Client: The target is a bacterial anti-sigma factor antagonist: MELRTTLNDTEMTIALSGELNTLTSPKLAAEIAAHIERINSLIMDFKECDYVSSAGIRVLLSTFKTLKKKQGNMQLINIGENFKEVLDATGLDAVFGLI

The starting binder is a nanobody: QVQLVESGGGMVQPGGSLRLSCAASGFIFRVIEMSWVRRAPGKGPEWVSTISNNGRYISYADSVKGRFTISRDNAKNTLYLQMNSLKPEDTALYYCTAAVFIVDEDDFGVKDYWGQGTQVTVSS

The predicted pose of the binder on its target:
Amino acid sequence: MELRTTLNDTEMTIALSGELNTLTSPKLAAEIAAHIERINSLIMDFKECDYVSSAGIRVLLSTFKTLKKKQGNMQLINIGENFKEVLDATGLDAVFGLI
Amino acid sequence: QVQLVESGGGMVQPGGSLRLSCAASGFIFRVIEMSWVRRAPGKGPEWVSTISNNGRYISYADSVKGRFTISRDNAKNTLYLQMNSLKPEDTALYYCTAAVFIVDEDDFGVKDYWGQGTQVTVSS
Repeated sequence: MELRTTLNDTEMTIALSGELNTLTSPKLAAEIAAHIERINSLIMDFKECDYVSSAGIRVLLSTFKTLKKKQGNMQLINIGENFKEVLDATGLDAVFGLI
Repeated sequence: QVQLVESGGGMVQPGGSLRLSCAASGFIFRVIEMSWVRRAPGKGPEWVSTISNNGRYISYADSVKGRFTISRDNAKNTLYLQMNSLKPEDTALYYCTAAVFIVDEDDFGVKDYWGQGTQVTVSS
């Protein structure tokens, strides 16, 4: 899994390539942690992301809660069909503001 | 209520095979990643294998690669573990596990569920 991070003022975009799974989720968590105090907006781009496991979703939820506490926001874009189905069926689409 | 019920355990000789099943209920099975975990006598839990919700992404512990095959049937809400070329060190209580996402009006999180386990004994 590869991460591409772009910072524009207080907005960070992370583009994921490959799988967000148990082995790769710590890498994402570390990248977010390195920047979280400086940003108020995070965009997660899943265009090149093949799979998001429960470990990956735990990182996304934890990050969402952190940004919400500081009155920031988190946005998921280019969500693949399987990940969208999981979000819809679990109600997490509403949590992430996709509906 | 979430329920996970394992079956298919038993006693076999080294080199034998068993197929475990886990019947799931109380959650939307087809969107939940599923795992097998085992607990050998006198030891802590050891992860065995994980399968994605759609079955396309599978991983195994090194100790079982090439011998065990995880699968699922989303129409039957059932998880399987085919165990071949069994060894005495595979003797353990085998658990089906799920990480279930919970969304409430003002809260959300993940809750981990375990079945009661099914015993596998590999002995000469």

How does it sit?

Consultant: With each chain numbered sequentially, binder I28 and V31 in CDR1 rest against target A89, R30 pairs with target E85, and E33 hydrogen-bonds to target Y51 and S54. In CDR2, S52 and Y57 meet target Y51, while N53 and N54 bond to target N82. CDR3 covers a hydrophobic patch including target I57, L92 and V95. All structures, and all verdicts on binding, are computed rather than measured.

Client: Is the binder improved by the first replacement, R30N?

Consultant: It appears not; predicted binding is about the same. The shorter, neutral asparagine gives up the salt bridge to target E85, while binder W47 picks up target T22 and L23. The bridge may be dispensable, or its loss offset. The starting design remains the parent sequence, which changes only when a trial improves on it.

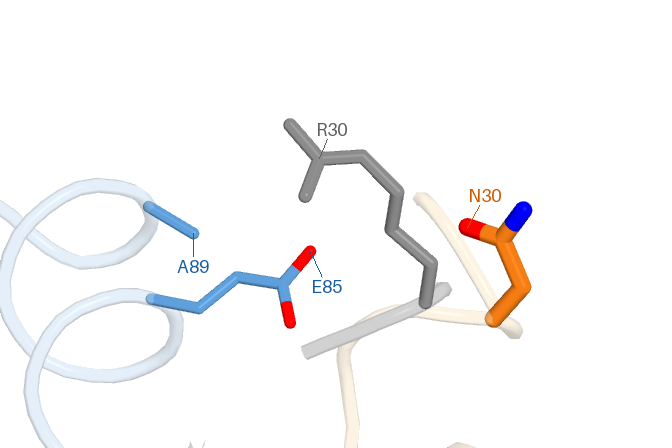
R30N is shown near target E85 and A89, with the old side chain gray, the new one orange and target residues blue. Each close-up shows one of several predicted models, with close polar atoms joined by dashes; only those that persist from model to model count as bonds in the text.

Client: With I32S and F108A, would the binder hold the target more firmly?

Consultant: Yes, the prediction is a firmer hold. CDR1 position 32 has no lasting contact either way. In CDR3, alanine loses the ring's packing against target L61 and F64 but keeps V95 and the backbone bond to K65, and binder V110 gains a backbone bond to target R58. Neither replacement can be credited alone; both enter the parent sequence.

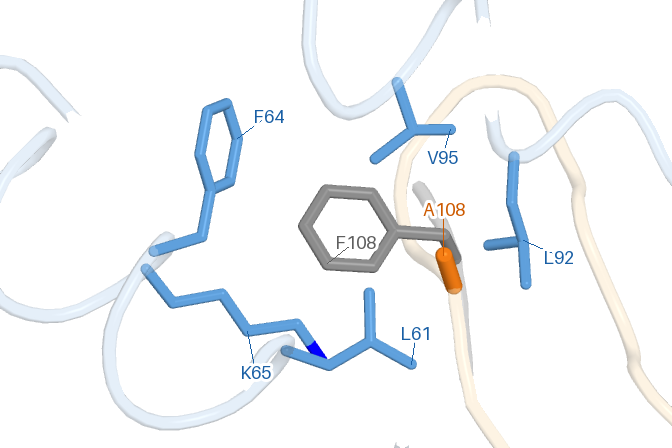
F108A is shown with target L61, F64, K65 and V95.

Client: Do D104T and K111E make the association less stable?

Consultant: No, it is predicted to become more stable, and both CDR3 replacements carry forward. Position 104 stays off the target, and E111 only grazes target R58, so contacts explain little. Swapping positive for negative charge near that arginine may help.

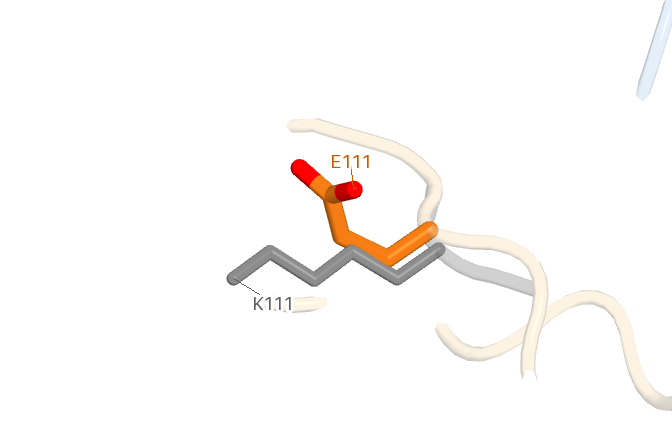
K111E is shown, with no target residue close enough to draw.

Client: How would you classify the effect of Y57R with F101R?

Consultant: Predicted binding is greatly decreased. Binder R57 forms salt bridges with target E19 and D50 but loses tyrosine's bond to the D50 backbone. In CDR3, R101 loses target I57 and puts a charge against V86 and L92, which is probably costly on so nonpolar a surface.

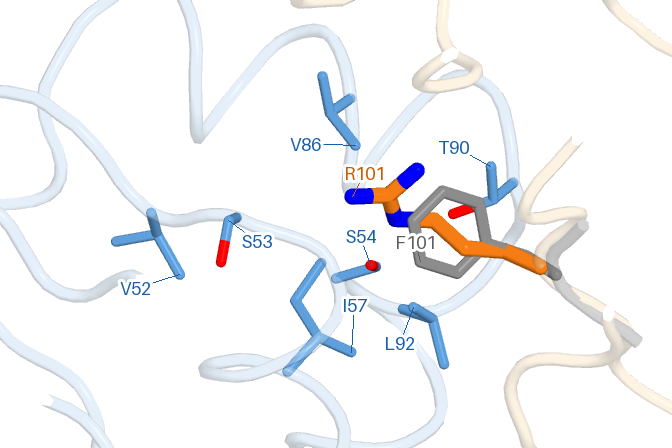
F101R is shown with target I57, V86, T90 and L92.

Client: Is the binder improved by Y57V and G109P?

Consultant: It appears not; modelled binding worsens. Valine keeps target Y51 but no longer reaches E19 or D50. Proline, like glycine, only brushes target L61, yet its rigidity may reshape CDR3, since neighbouring A108 loses target K65 and V95.

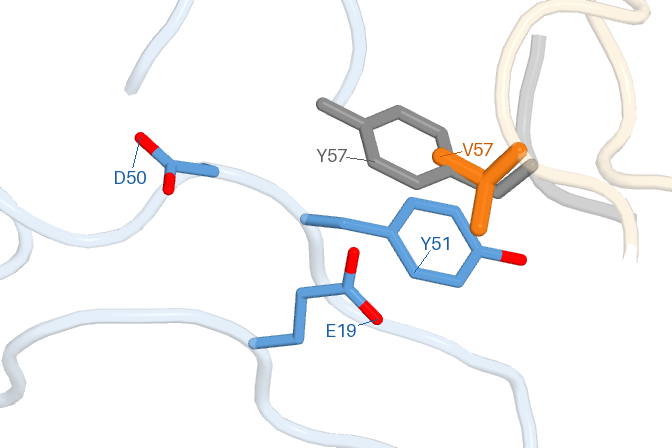
Y57V is shown with target E19, D50 and Y51.

Client: Would R30G and N53S give a firmer hold?

Consultant: No, a far weaker one is predicted. Glycine drops the salt bridge to target E85, and serine drops the hydrogen bond to target N82. Since R30N loses that bridge harmlessly, suspicion falls on position 53, though a flexible glycine could also unsettle CDR1.

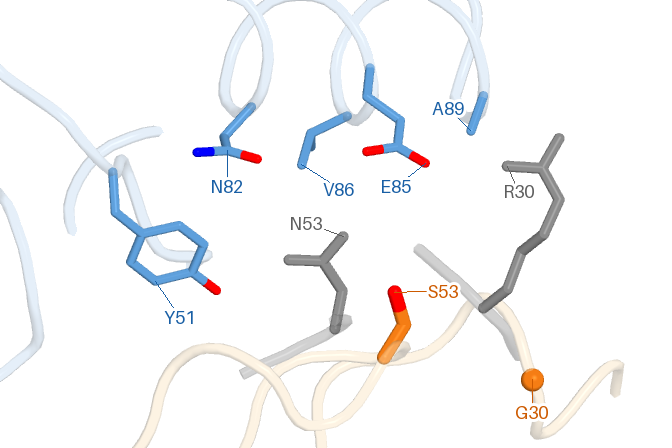
N53S and R30G are shown with target N82 and E85.

Client: Does S52Y destabilize the association?

Consultant: Yes, computed stability falls. Tyrosine keeps target Y51 and adds target S53, but binder N53 loses its bond to target N82. The bulky ring may gain its contact by displacing a CDR2 neighbour.

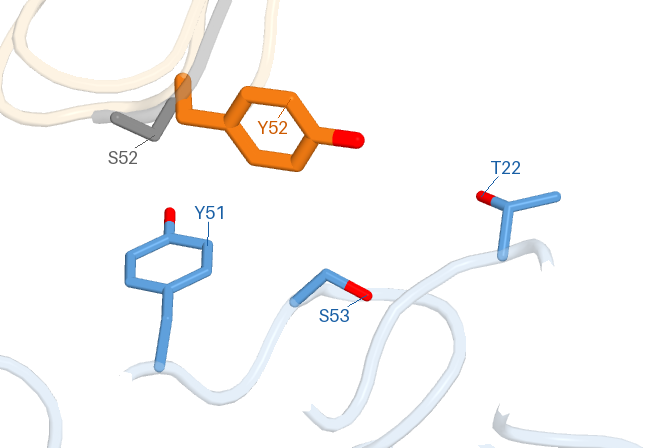
S52Y is shown with target T22, Y51 and S53.

Client: Is binding increased, decreased or unchanged by F101Y?

Consultant: Increased, by prediction, so Y101 joins the parent sequence. The ring keeps target I57, V86, T90 and L92, and regains a contact with S54 seen in the starting design. Tyrosine plausibly suits a hydrophobic patch with a polar rim, since it adds a hydroxyl without sacrificing aromatic packing.

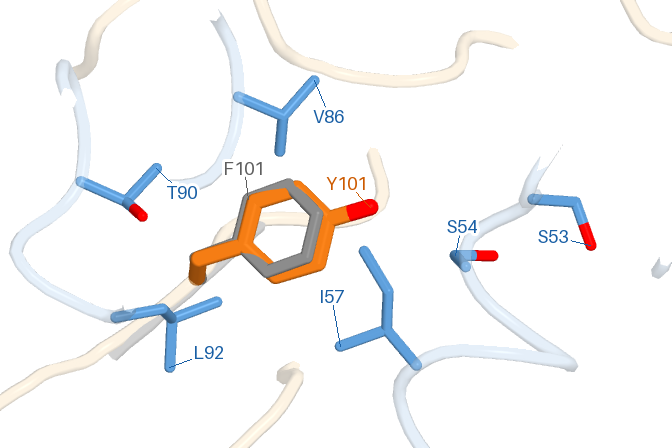
F101Y is shown with target S54, I57, V86, T90 and L92.

Client: Does V31K improve the binder?

Consultant: It appears not; expected binding worsens. Valine nestles against target V86 and A89, whereas lysine finds no stable partner. Binder R30, N53 and N54 also lose their links to target E85 and N82, suggesting that the small hydrophobic residue helps seat both CDR1 and CDR2 on this helix.

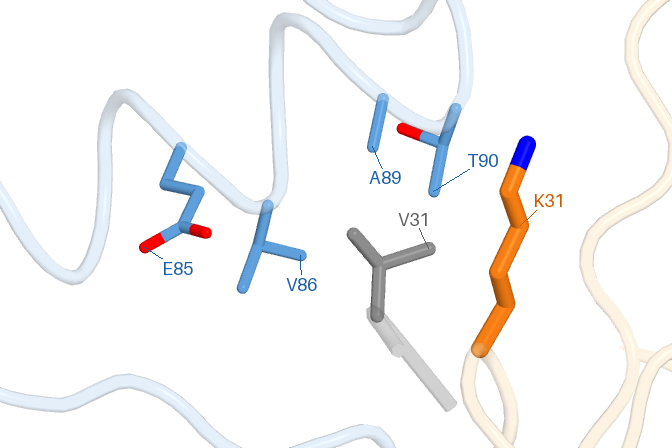
V31K is shown with target E85, V86 and A89.

Client: Would the binder grip more firmly with Y101W and V103I?

Consultant: No, far less firmly, according to the prediction. Tryptophan touches the same target residues as tyrosine, isoleucine keeps target L92 but loses G91, and binder V110 loses its backbone bond to target R58. Those modest changes hardly explain the drop, though two larger side chains may crowd CDR3.

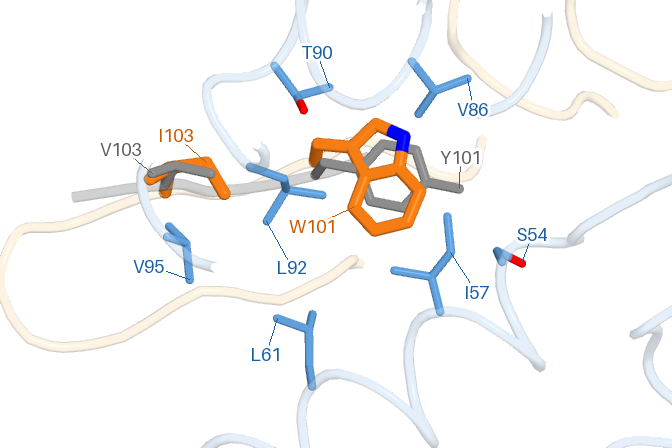
Y101W and V103I are shown with target I57, T90 and L92.

Client: Do R30K and N53L make the complex less stable?

Consultant: Yes, much less stable as modelled. Lysine keeps the charge but not the bridge to target E85, and leucine's side chain cannot hydrogen-bond to target N82. Binder N54 and Y57 lose their hydrogen bonds too, so the disturbance seems to spread along CDR2.

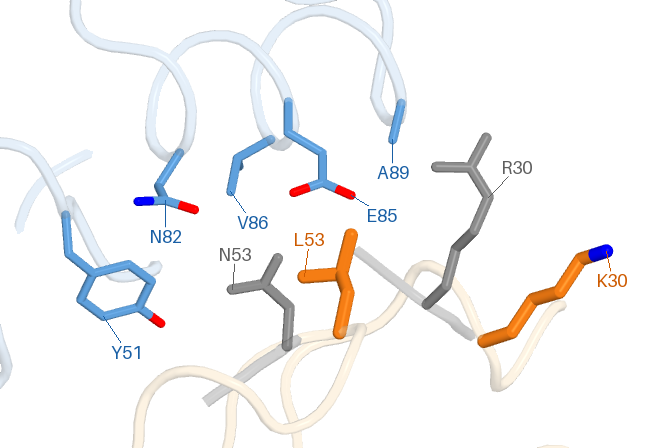
N53L and R30K are shown with target N82, E85 and A89.

Client: How do you classify the trial of E33S and D107R?

Consultant: Computed binding is decreased. Serine still bonds to target S54 but no longer to Y51. In the parent sequence, D107 in CDR3 forms a salt bridge with target K65, and reversing its charge removes that. Either loss could be responsible.

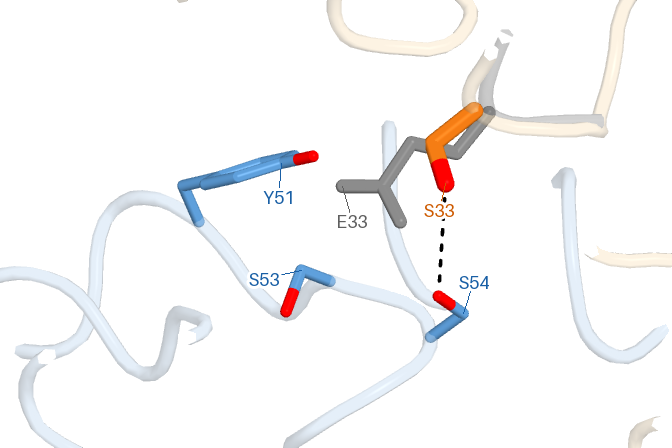
E33S is shown with target Y51, S53 and S54.

Client: Is the design improved by Y101H and D107S?

Consultant: It appears not; predicted binding weakens. The smaller, more polar histidine keeps target I57, V86 and T90 but loses S54 and L92, while serine forfeits the bridge to target K65. Thinner packing and a lost charge pair may both contribute.

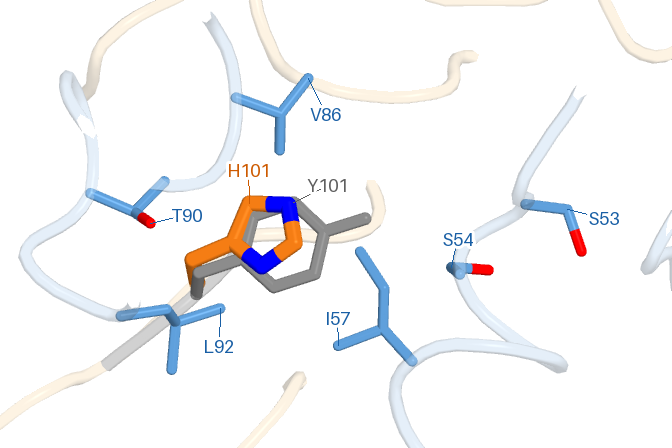
Y101H is shown with target S54, I57, V86 and L92.

Client: Would N53V and Y57F tighten the hold?

Consultant: No, it is expected to loosen greatly. Valine loses the bond to target N82. Phenylalanine still lies against target E19, D50 and Y51, but lacks the hydroxyl to bond with the D50 backbone. Packing alone seems a poor substitute for this pair of hydrogen bonds.

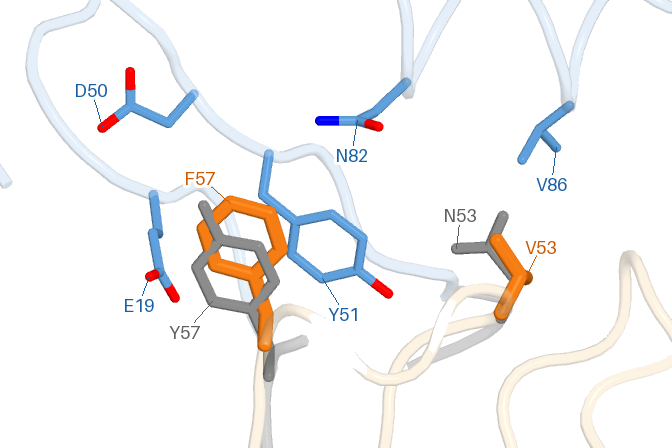
Y57F and N53V are shown with target E19, D50, Y51 and N82.

Client: Does S52F make the association less stable?

Consultant: Yes, that is the prediction. Like tyrosine, phenylalanine adds target S53 to the existing Y51 contact, but now binder E33 and Y57 lose their bonds to target Y51 and D50, respectively. Both rings cost nearby hydrogen bonds, which points to bulk as the problem.

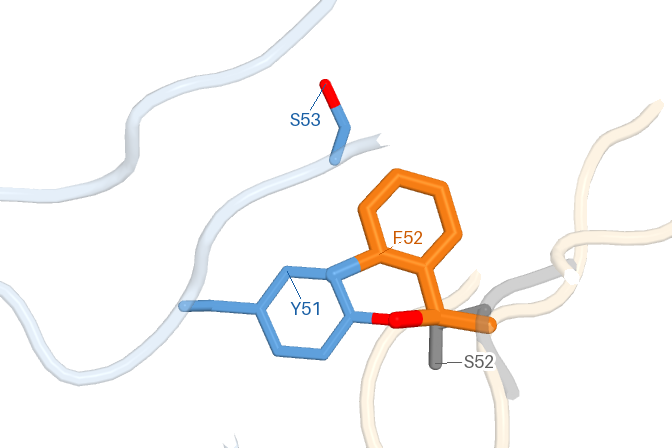
S52F is shown with target Y51 and S53.

Client: Do R56K and A108F leave binding increased, decreased or unchanged?

Consultant: About unchanged, as computed, so the parent sequence stands. Neither residue at CDR2 position 56 engages the target. Phenylalanine recovers target L61 and F64 without evident benefit, suggesting that this extra packing matters little.

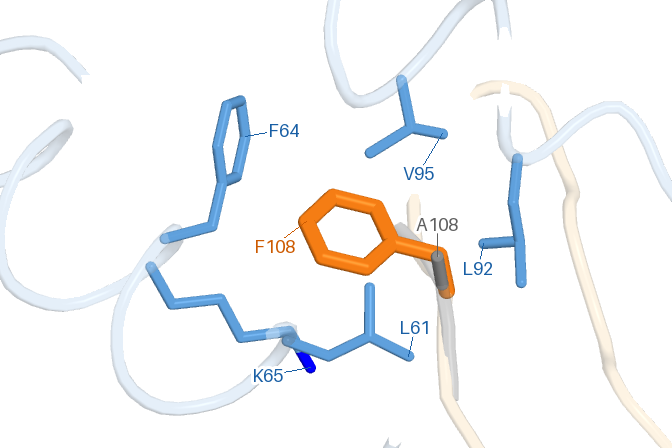
A108F is shown with target L61, F64, K65 and V95.

Client: Do E33I and Y57W improve the binder?

Consultant: It appears not; modelled binding declines. Isoleucine touches target S53 and S54 but loses glutamate's hydrogen bonds to Y51 and S54. Tryptophan bonds to target E19 instead of the D50 backbone. The new contacts apparently do not repay the lost ones.

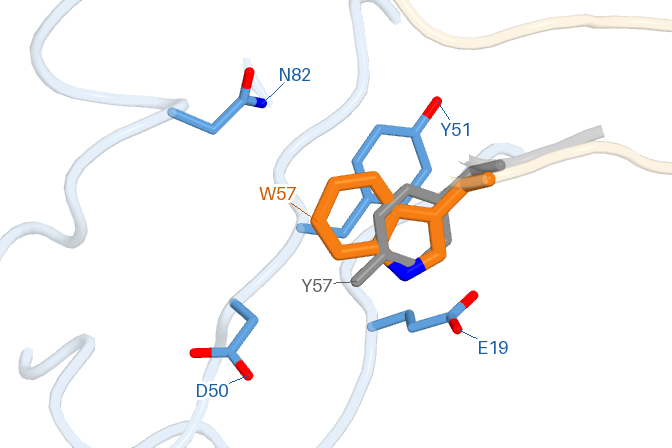
Y57W is shown with target E19, D50 and Y51.

Client: With N54L, would the binder hold on more firmly?

Consultant: No, the predicted hold is far weaker. Leucine is close to asparagine in size but has no amide, and the hydrogen bond to target N82 dwindles to a glancing touch. As a lone replacement, it is the clearest evidence that this bond matters.

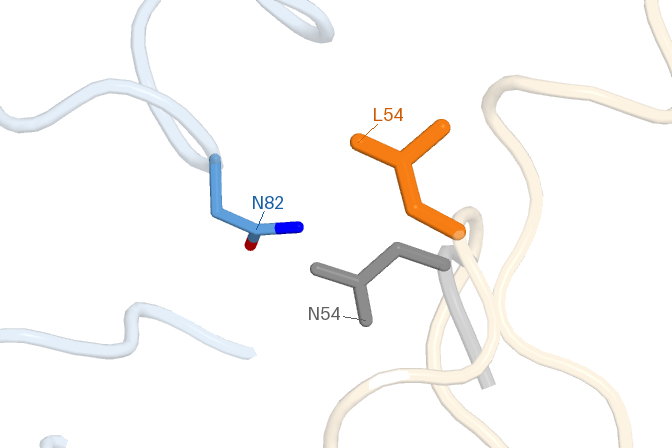
N54L is shown with target N82.

Client: Do N54T and A108W destabilize the complex?

Consultant: Yes, expected stability drops. Threonine, though polar, also misses the bond to target N82, perhaps for lack of reach. Tryptophan adds target F64 and K68 to alanine's contacts, while binder Y101 loses target L92. The two effects cannot be separated.

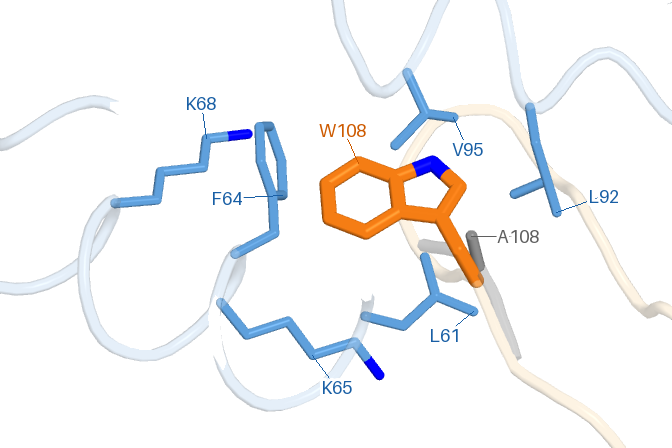
A108W is shown with target F64, K65, K68 and V95.

Client: Which design is best overall?

Consultant: The one carrying I32S, F101Y, D104T, F108A and K111E: QVQLVESGGGMVQPGGSLRLSCAASGFIFRVSEMSWVRRAPGKGPEWVSTISNNGRYISYADSVKGRFTISRDNAKNTLYLQMNSLKPEDTALYYCTAAVYIVTEDDAGVEDYWGQGTQVTVSS

It is predicted to bind far better than the starting design, and its interface is modelled with confidence.

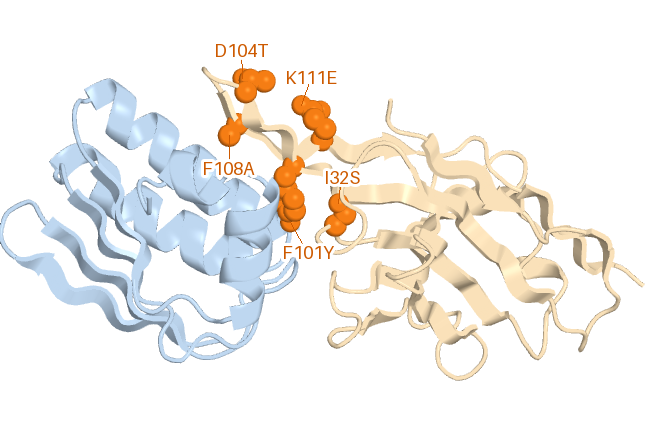
The final complex is shown with the target pale blue, the binder pale orange and side chains that differ from the start as orange spheres.

Client: What does this target want from a binder?

Consultant: The predictions favor precise hydrogen bonding beside well-fitted hydrophobic packing. On the polar side, that means binder asparagines at 53 and 54 for target N82, tyrosine at 57 for the target D50 backbone, and glutamate at 33 for target Y51 and S54. Of these, only position 54 is tested alone.

For packing, they favor binder valine at 31 against target V86 and A89, and tyrosine at 101 across the patch formed by target S54, I57, V86, T90 and L92. Acidic binder residues at 107 and 112 pair with target K65 and R58, and alanine suffices at 108, where the hydrogen bond comes from the backbone.

They disfavor aromatic rings at binder position 52, lysine at 31, and replacements that remove CDR2's hydrogen bonds. Arginine, histidine and tryptophan at 101 also fare poorly, though always alongside another replacement. An added contact seems worth little when it costs an existing hydrogen bond.